Edits to a nanobody against a rhodanese domain-containing protein

The surface covered by the binder, on a rhodanese domain-containing protein from Thermodesulfovibrio, was formed mainly by a helix and its neighbouring loops and strands. It mixed exposed methionines with charged and polar side chains. The binder was a 115-residue nanobody, numbered here sequentially along the chain. All structures and binding effects were computed, and none was measured.

Target sequence: MLDPDLGTIMVEEFKKITGKIPPNMIILDVRDSEKTQMGIIKGAKNIPVNELKDRLNELPKDKEIVVHCATGMRAEMAYNILKEAGYNVKFLDAIIQIKKGGKYTITEN

Starting nanobody sequence: QVQLVESGGGLVQAGGSLRLSCAASGFTEPIKHLYWYRQAPGKEREWVAAILPAKNIAEYADSVKGRFTISRDNAKNTVYLQMNSLKPEDTAVYYCYVFDGRDYWGQGTQVTVSA

Predicted structure:
């Protein structure tokens, strides 16, 4: 399991928080918006990574932001944007497939 | 010593092609993600392309989709950016980038596309 101090969230912890999102956390889906039509994790917010710098005001600084995408690559880009802007952030470094209703499968990278 | 070294930049006329290389060395674990960014004079650094080398999955910024291709050498820790149909707006210093607990940037390679 990866050390969460390295910017990543462990897959087991991601599964736990997506089952019931804690009130001090936000799940941020940075996939292109068209992909969320095929499914989004219940309660997650979608901001495509290419829009994120212009939409930071939609995100609270007093909550932990957990970022995911489909492969981990866009999530890592978003992590760096948010970290530089002073947010408390981690990202999922995994391949995730999300179905309608918000159920998903994960394969670690 | 961790190193990212870009090469392959140069001057090319619009419509032309260049192939950039990013040679990576000194990492203690296999690189999970490698990114190309670029920075034009007076502009912020912007993402261009990314690759997940272990699975050969690539992603691209909309501005370069269909023109640029990121790939890797199966036998080497080297990633390429093939740039086709170049436009003057592609003029920038191109950087490769890896995050591995820390940010690692190459020194950059200049690409200049003349009208």
């Amino acid at each position: 399991m990866l050390d969460p101090d390295l910017g990543t969230i462990m897959v087991e912890e991601f599964k736990k928080i997506t089952g019931k999102i804690p009130p001090n956390m936000i799940i941020l889906d940075v996939r292109d918006s068209e992909k969320t039509q095929m499914g989004i994790i219940k309660g997650a917010k979608n901001i495509p990574v290419n829009e994120l710098k212009d939409r930071l005001n939609e995100l609270p600084k007093d909550k932990e932001i957990v970022v995911h995408c489909a492969t981990g690559m866009r999530a890592e880009m978003a992590y760096n944007i948010l970290k530089e802007a002073g947010y408390n952030v981690k990202f999922l470094d995994a391949i995730i497939q999300i179905k309608k209703g918000g159920k998903y499968t994960i394969t670690e990278n | 010593q961790v190193q990212l070294v870009e090469s392959g930049g140069g001057l090319v006329q619009a419509g032309g092609s260049l192939r950039l290389s990013c040679a990576a060395s000194g990492f203690t674990e296999p690189i999970k993600h490698l990114y190309w960014y670029r920075q034009a004079p007076g502009k912020e650094r912007e993402w261009v392309a990314a690759i997940l080398p272990a699975k050969n999955i690539a992603e691209y910024a909309d501005s370069v989709k269909g023109r640029f291709t990121i790939s890797r050498d199966n036998a080497k820790n080297t990633v390429y950016l093939q740039m086709n149909s170049l436009k003057p707006e592609d003029t920038a210093v191109y950087y490769c980038y890896v995050f591995d607990g820390r940010d690692y940037w190459g020194q950059g390679t200049q690409v200049t596309v003349s009208a």

Each candidate was compared with the parent sequence, meaning the best design up to that point.

On a first computational pass, p.Glu59Asp seemed to help binding. In CDR2, Glu59 had hydrogen-bonded to target Thr71, rested against Met73 and Arg74, and formed a salt bridge with that arginine. The shorter aspartate kept only the bridge, perhaps holding it with less side-chain freedom to lose. The edit was carried forward.

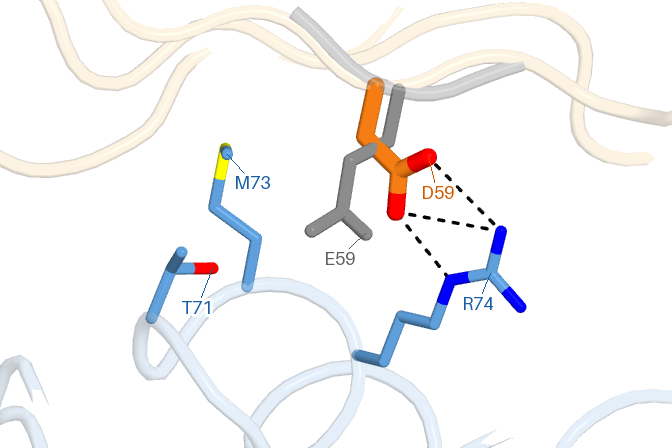
Binder p.Glu59Asp beside target Thr71, Met73 and Arg74, with the old side chain gray, the new one orange and target residues blue. Here and below, any dashes link polar atoms that lie close in one sampled model; the discussion ignores those that don't recur across predictions.

In silico, the affinity of p.Asp59Ile declined sharply relative to the parent sequence. Isoleucine had no charge to offer target Arg74, and the complex could not be modelled reliably. The parent kept Asp59.

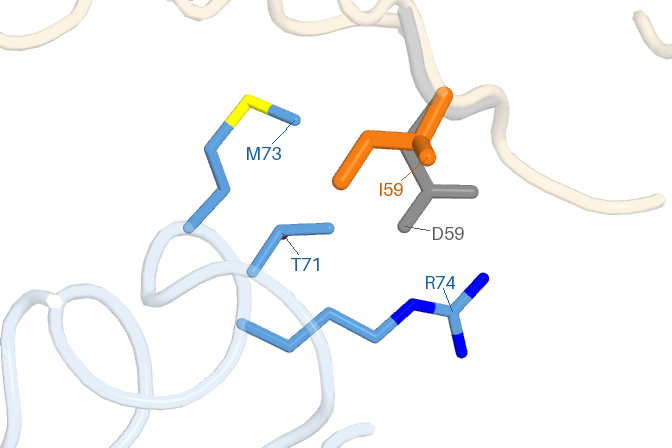
Binder p.Asp59Ile, laid onto the earlier pose, with target Thr71, Met73 and Arg74.

The p.Asp59Met candidate was expected to bind far less avidly than the parent. It too lacked a dependable pose and was dropped, suggesting that a flexible, unbranched side chain was no substitute for the salt bridge to target Arg74.

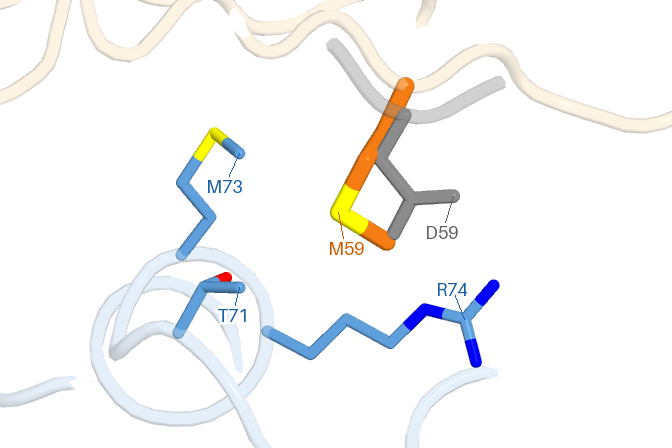
Binder p.Asp59Met with target Thr71, Met73 and Arg74.

The pair p.His33Tyr + p.Phe99Trp appeared to help modelled binding. In CDR1, His33 had lain against target Gly72, Met73 and Glu76, hydrogen-bonding to Glu76 and Asp93. Tyrosine gave up the Glu76 bond but kept the rest, and added bonds to Asn109 and the Thr71 backbone. In CDR3, tryptophan extended the phenylalanine's contact with target Glu76 and Tyr79 to Asn80 and Phe91. Both larger rings plausibly filled the interface better, although their contributions could not be separated. Both were retained.

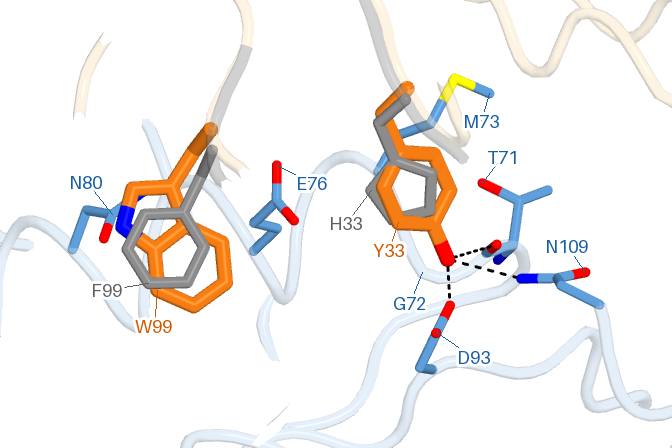
Binder p.His33Tyr + p.Phe99Trp with target Thr71, Gly72, Met73, Glu76, Asn80, Asp93 and Asn109.

Computed affinity for p.Tyr33Leu fell far below that of the parent, and the candidate was discarded. No reliable pose emerged. Leucine could not reproduce the tyrosine's hydrogen bonds to target Thr71, Asp93 and Asn109, and was probably ill suited to so polar a site.

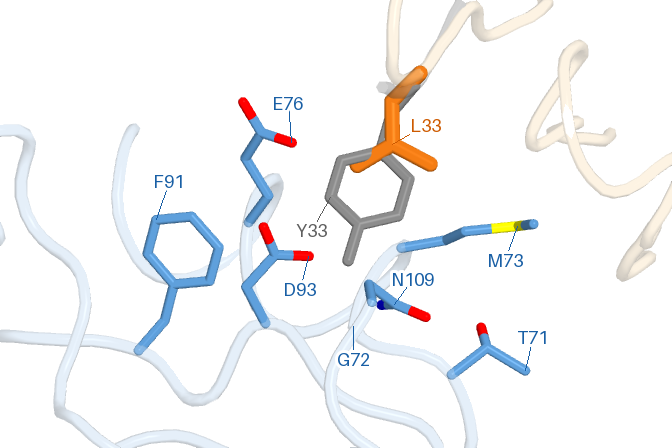
Binder p.Tyr33Leu with target Thr71, Gly72, Met73, Glu76, Phe91, Asp93 and Asn109.

With p.Ala50Val, the binder was predicted to hold the target much less tightly. Ala50 of CDR2 had sat against target Met73, and the valine complex could not be placed with confidence. There may have been no room for its extra methyl groups, and alanine stayed.

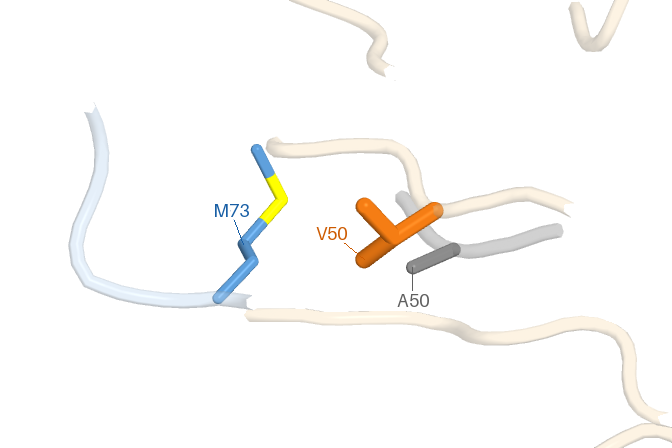
Binder p.Ala50Val with target Met73.

The calculation suggested that p.Glu29Arg helped binding. Glu29 in CDR1 had made no lasting contact, whereas arginine reached target Pro4 and Leu6. Binder Trp99 also gained a hydrogen bond to the Leu6 backbone and contact with Lys83. A long, positive side chain may have suited this N-terminal loop, which carried aspartates. The candidate became the parent.

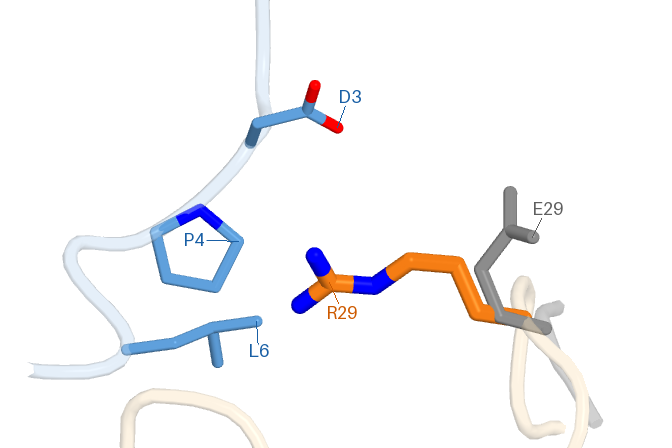
Binder p.Glu29Arg with target Asp3, Pro4 and Leu6.

In silico, p.Asp59Leu had much lower affinity than the parent and was rejected. Leucine settled against target Met73 and Arg74, but the salt bridge was gone, and binder Asp103 came near the like charge of target Glu84. Nonpolar contact apparently could not replace the charge pair.

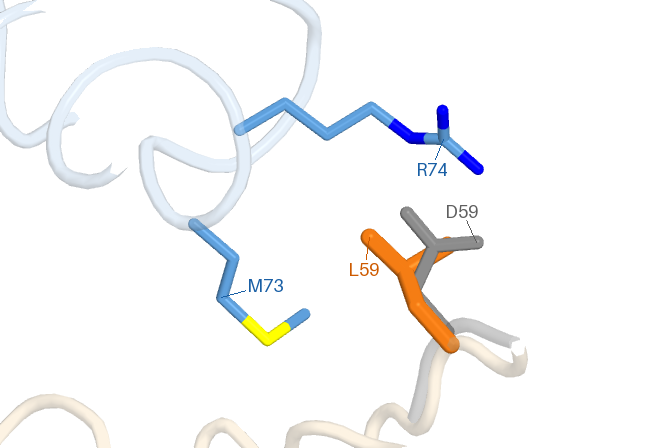
Binder p.Asp59Leu with target Met73 and Arg74.

The p.Ile57Leu + p.Gly101Lys candidate was expected to bind far more weakly than the parent. Either residue at CDR2 position 57 only grazed target Thr71, Met73 and Ile95. In CDR3, Gly101 had brushed target Pro4, Asp5 and Leu6, while lysine brushed only Leu6. Binder Arg29 lost Pro4, and Trp99 lost Asn80 and its bond to Leu6. This suggested a disturbed fit near the target's N terminus, without isolating the cause. Neither edit was kept.

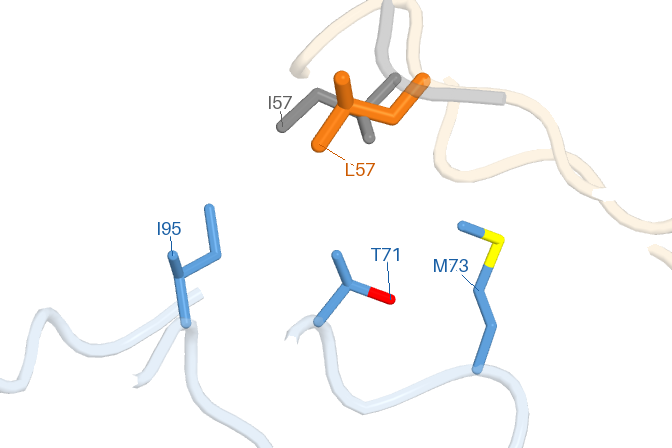
The p.Ile57Leu edit of this candidate, with target Thr71, Met73 and Ile95.

In the model, p.Trp99Ile seemed to hurt binding badly. Isoleucine still touched target Glu76 and Asn80 but lost Tyr79, Lys83 and the Leu6 backbone bond, while binder Arg29 left Pro4 and Leu6. It was probably too short to span the site, and it offered no polar group in exchange. Tryptophan remained.

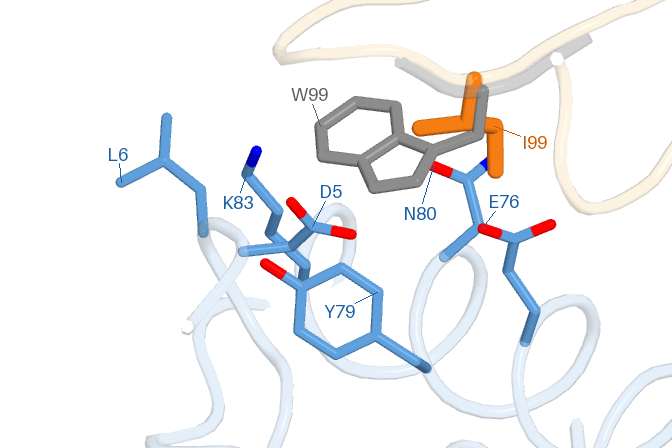
Binder p.Trp99Ile with target Asp5, Leu6, Glu76, Tyr79, Asn80 and Lys83.

The computed affinity of p.Trp99Lys was on par with that of the parent. Lysine gave up much of the ring's contact but lay along target Glu76 and hydrogen-bonded to Asn80. Salt bridges from binder Arg29 to target Asp5 and from binder Glu44 to target Lys53 may have compensated. The parent was unchanged.

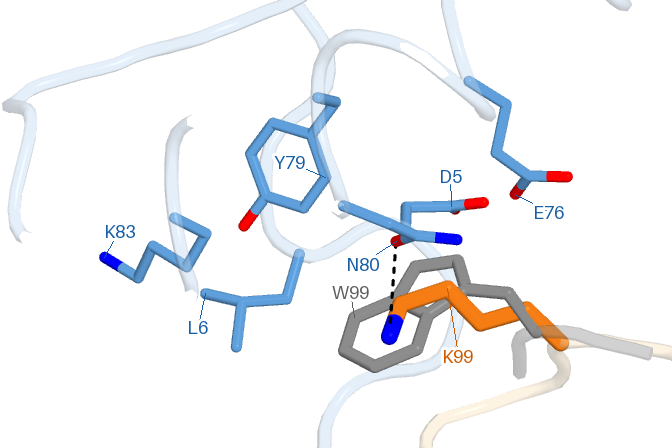
Binder p.Trp99Lys with target Asp5, Leu6, Glu76, Tyr79, Asn80 and Lys83.

The binder with p.Tyr97Pro was predicted to bind far less avidly and was set aside. The hydrogen bond from this CDR3 position to target Asn80 disappeared, as did contacts from binder Arg29 and Trp99 to target Leu6 and from binder Tyr35 to target Met73. Proline may also have distorted the base of the loop.

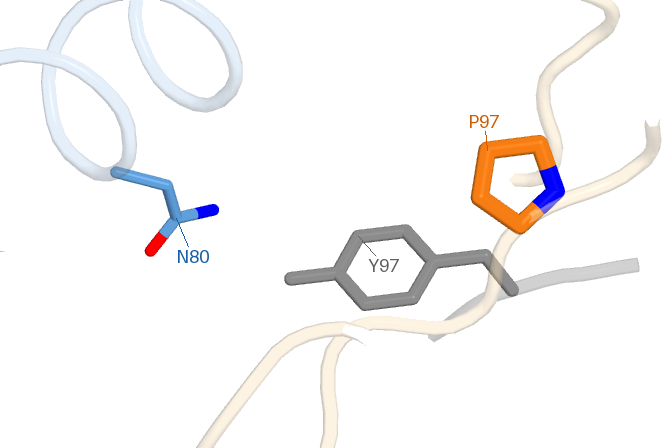
Binder p.Tyr97Pro with target Asn80.

The combination p.Tyr97Thr + p.Gly101Tyr appeared to hurt predicted binding. Neither new side chain made steady contact, so the bond to target Asn80 was again missing. Binder Trp99 gained target Leu6 and Thr8, but binder Arg29 lost its hold on Pro4 and Leu6. Either edit could have been responsible, and both were dropped.

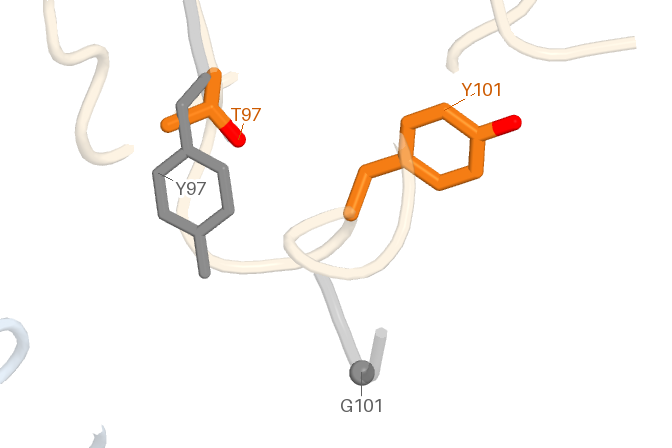
Binder p.Tyr97Thr + p.Gly101Tyr, with the old binder laid onto the new pose and no target residue near enough to draw.

In silico, p.Asp103His improved affinity over the parent. The CDR3 aspartate had made no stable contact, whereas histidine rested against target Asn80. Removing a negative charge from the vicinity of target Glu84 may also have helped. Although binder Arg29 lost target Leu6 and Trp99 lost Lys83, the edit was carried forward.

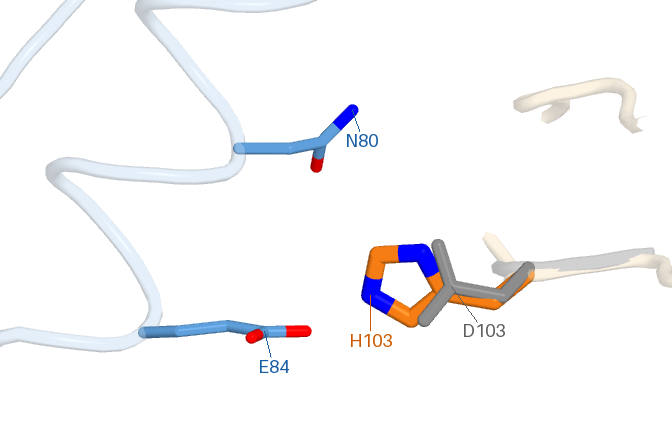
Binder p.Asp103His with target Asn80 and Glu84.

The p.Tyr35Lys + p.Asp59Trp candidate was expected to bind much less avidly, and it yielded no trustworthy pose. Tyr35 of CDR1 had lain across target Met73, Glu76 and Met77, hydrogen-bonding to Glu76 and the Met73 backbone. That ring was removed together with the acid facing target Arg74, so the cost of each remained unknown. The pair was discarded.

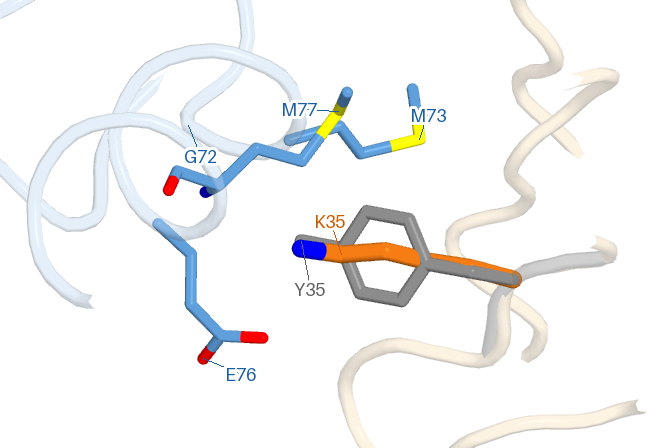
The p.Tyr35Lys edit of this candidate, laid onto the earlier pose, with target Gly72, Met73, Glu76 and Met77.

Modelled alone, p.Ile57Leu seemed binding-neutral and was not adopted. A glancing approach became firmer contact with target Ile95, to no evident benefit. This pointed to p.Gly101Lys as the likelier liability in the earlier pair, although the parent had since changed.

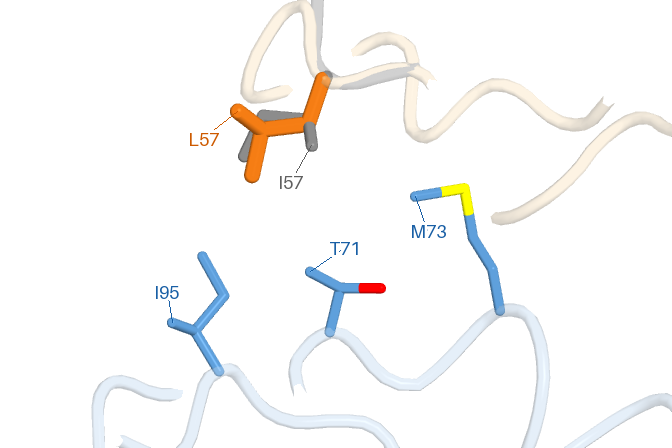
Binder p.Ile57Leu with target Thr71, Met73 and Ile95.

Computed affinity declined steeply with p.Tyr33Asn + p.Asp59Glu, which gave no reliable pose and was rejected. Glutamate had bridged to target Arg74 in the starting design, so suspicion fell mainly on asparagine, perhaps too short to reach the tyrosine's partners. It was not tested alone.

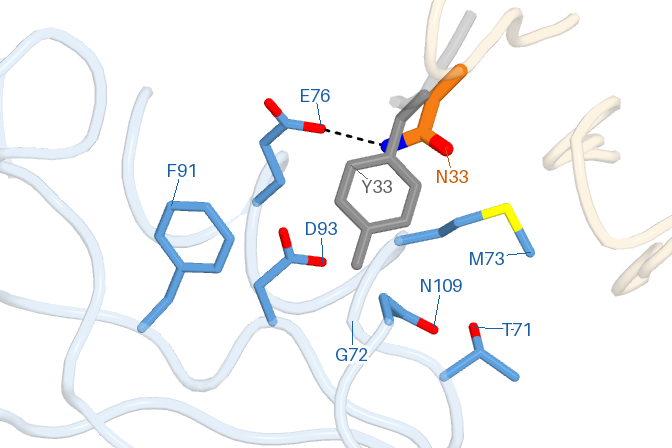
The p.Tyr33Asn edit of this candidate, with target Thr71, Gly72, Met73, Glu76, Phe91, Asp93 and Asn109.

The binder with p.Tyr33Lys was predicted to bind about as avidly as the parent. Lysine stayed against target Met73 and Glu76 and replaced the tyrosine's hydrogen bonds with salt bridges to Glu76 and Asp93. Charge pairing apparently made up for the missing ring, but the parent kept tyrosine.

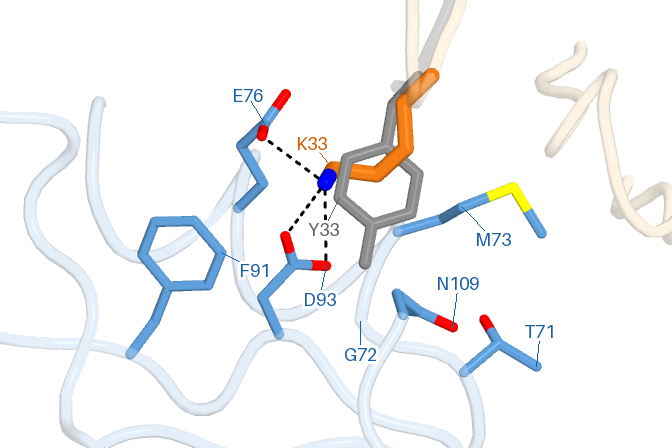
Binder p.Tyr33Lys with target Thr71, Gly72, Met73, Glu76, Phe91, Asp93 and Asn109.

The best design overall carried p.Glu29Arg + p.His33Tyr + p.Glu59Asp + p.Trp99 in place of Phe99 (p.Phe99Trp) + p.Asp103His. Its modelled interface was confident, and its predicted binding was far better than that of the starting nanobody.

Final sequence: QVQLVESGGGLVQAGGSLRLSCAASGFTRPIKYLYWYRQAPGKEREWVAAILPAKNIADYADSVKGRFTISRDNAKNTVYLQMNSLKPEDTAVYYCYVWDGRHYWGQGTQVTVSA

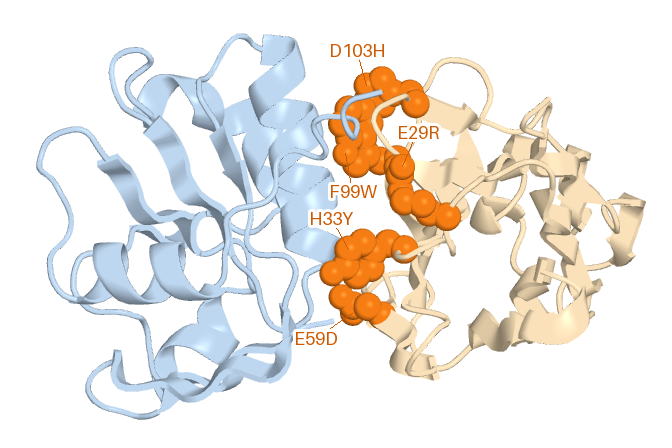
The final complex, with the target pale blue, the binder pale orange and side chains differing from the start as orange spheres.

Taken together, the predictions favored an acid at binder position 59, preferably aspartate, opposite target Arg74. At position 33 they favored a long side chain able to donate hydrogen bonds near target Glu76 and Asp93, with tyrosine and lysine comparable. Position 99 accepted tryptophan or lysine along target Glu76 and Asn80. Target Met73 was enclosed by binder Tyr33, Tyr35, Leu52 and a small Ala50, while Tyr97 and His103 engaged target Asn80 and Arg29 reached the target's N-terminal loop. The models argued against nonpolar residues at 59, aliphatic ones at 33 or 99, added bulk at 50, proline at 97, acids at 29 or 103 and, less certainly, replacing Gly101.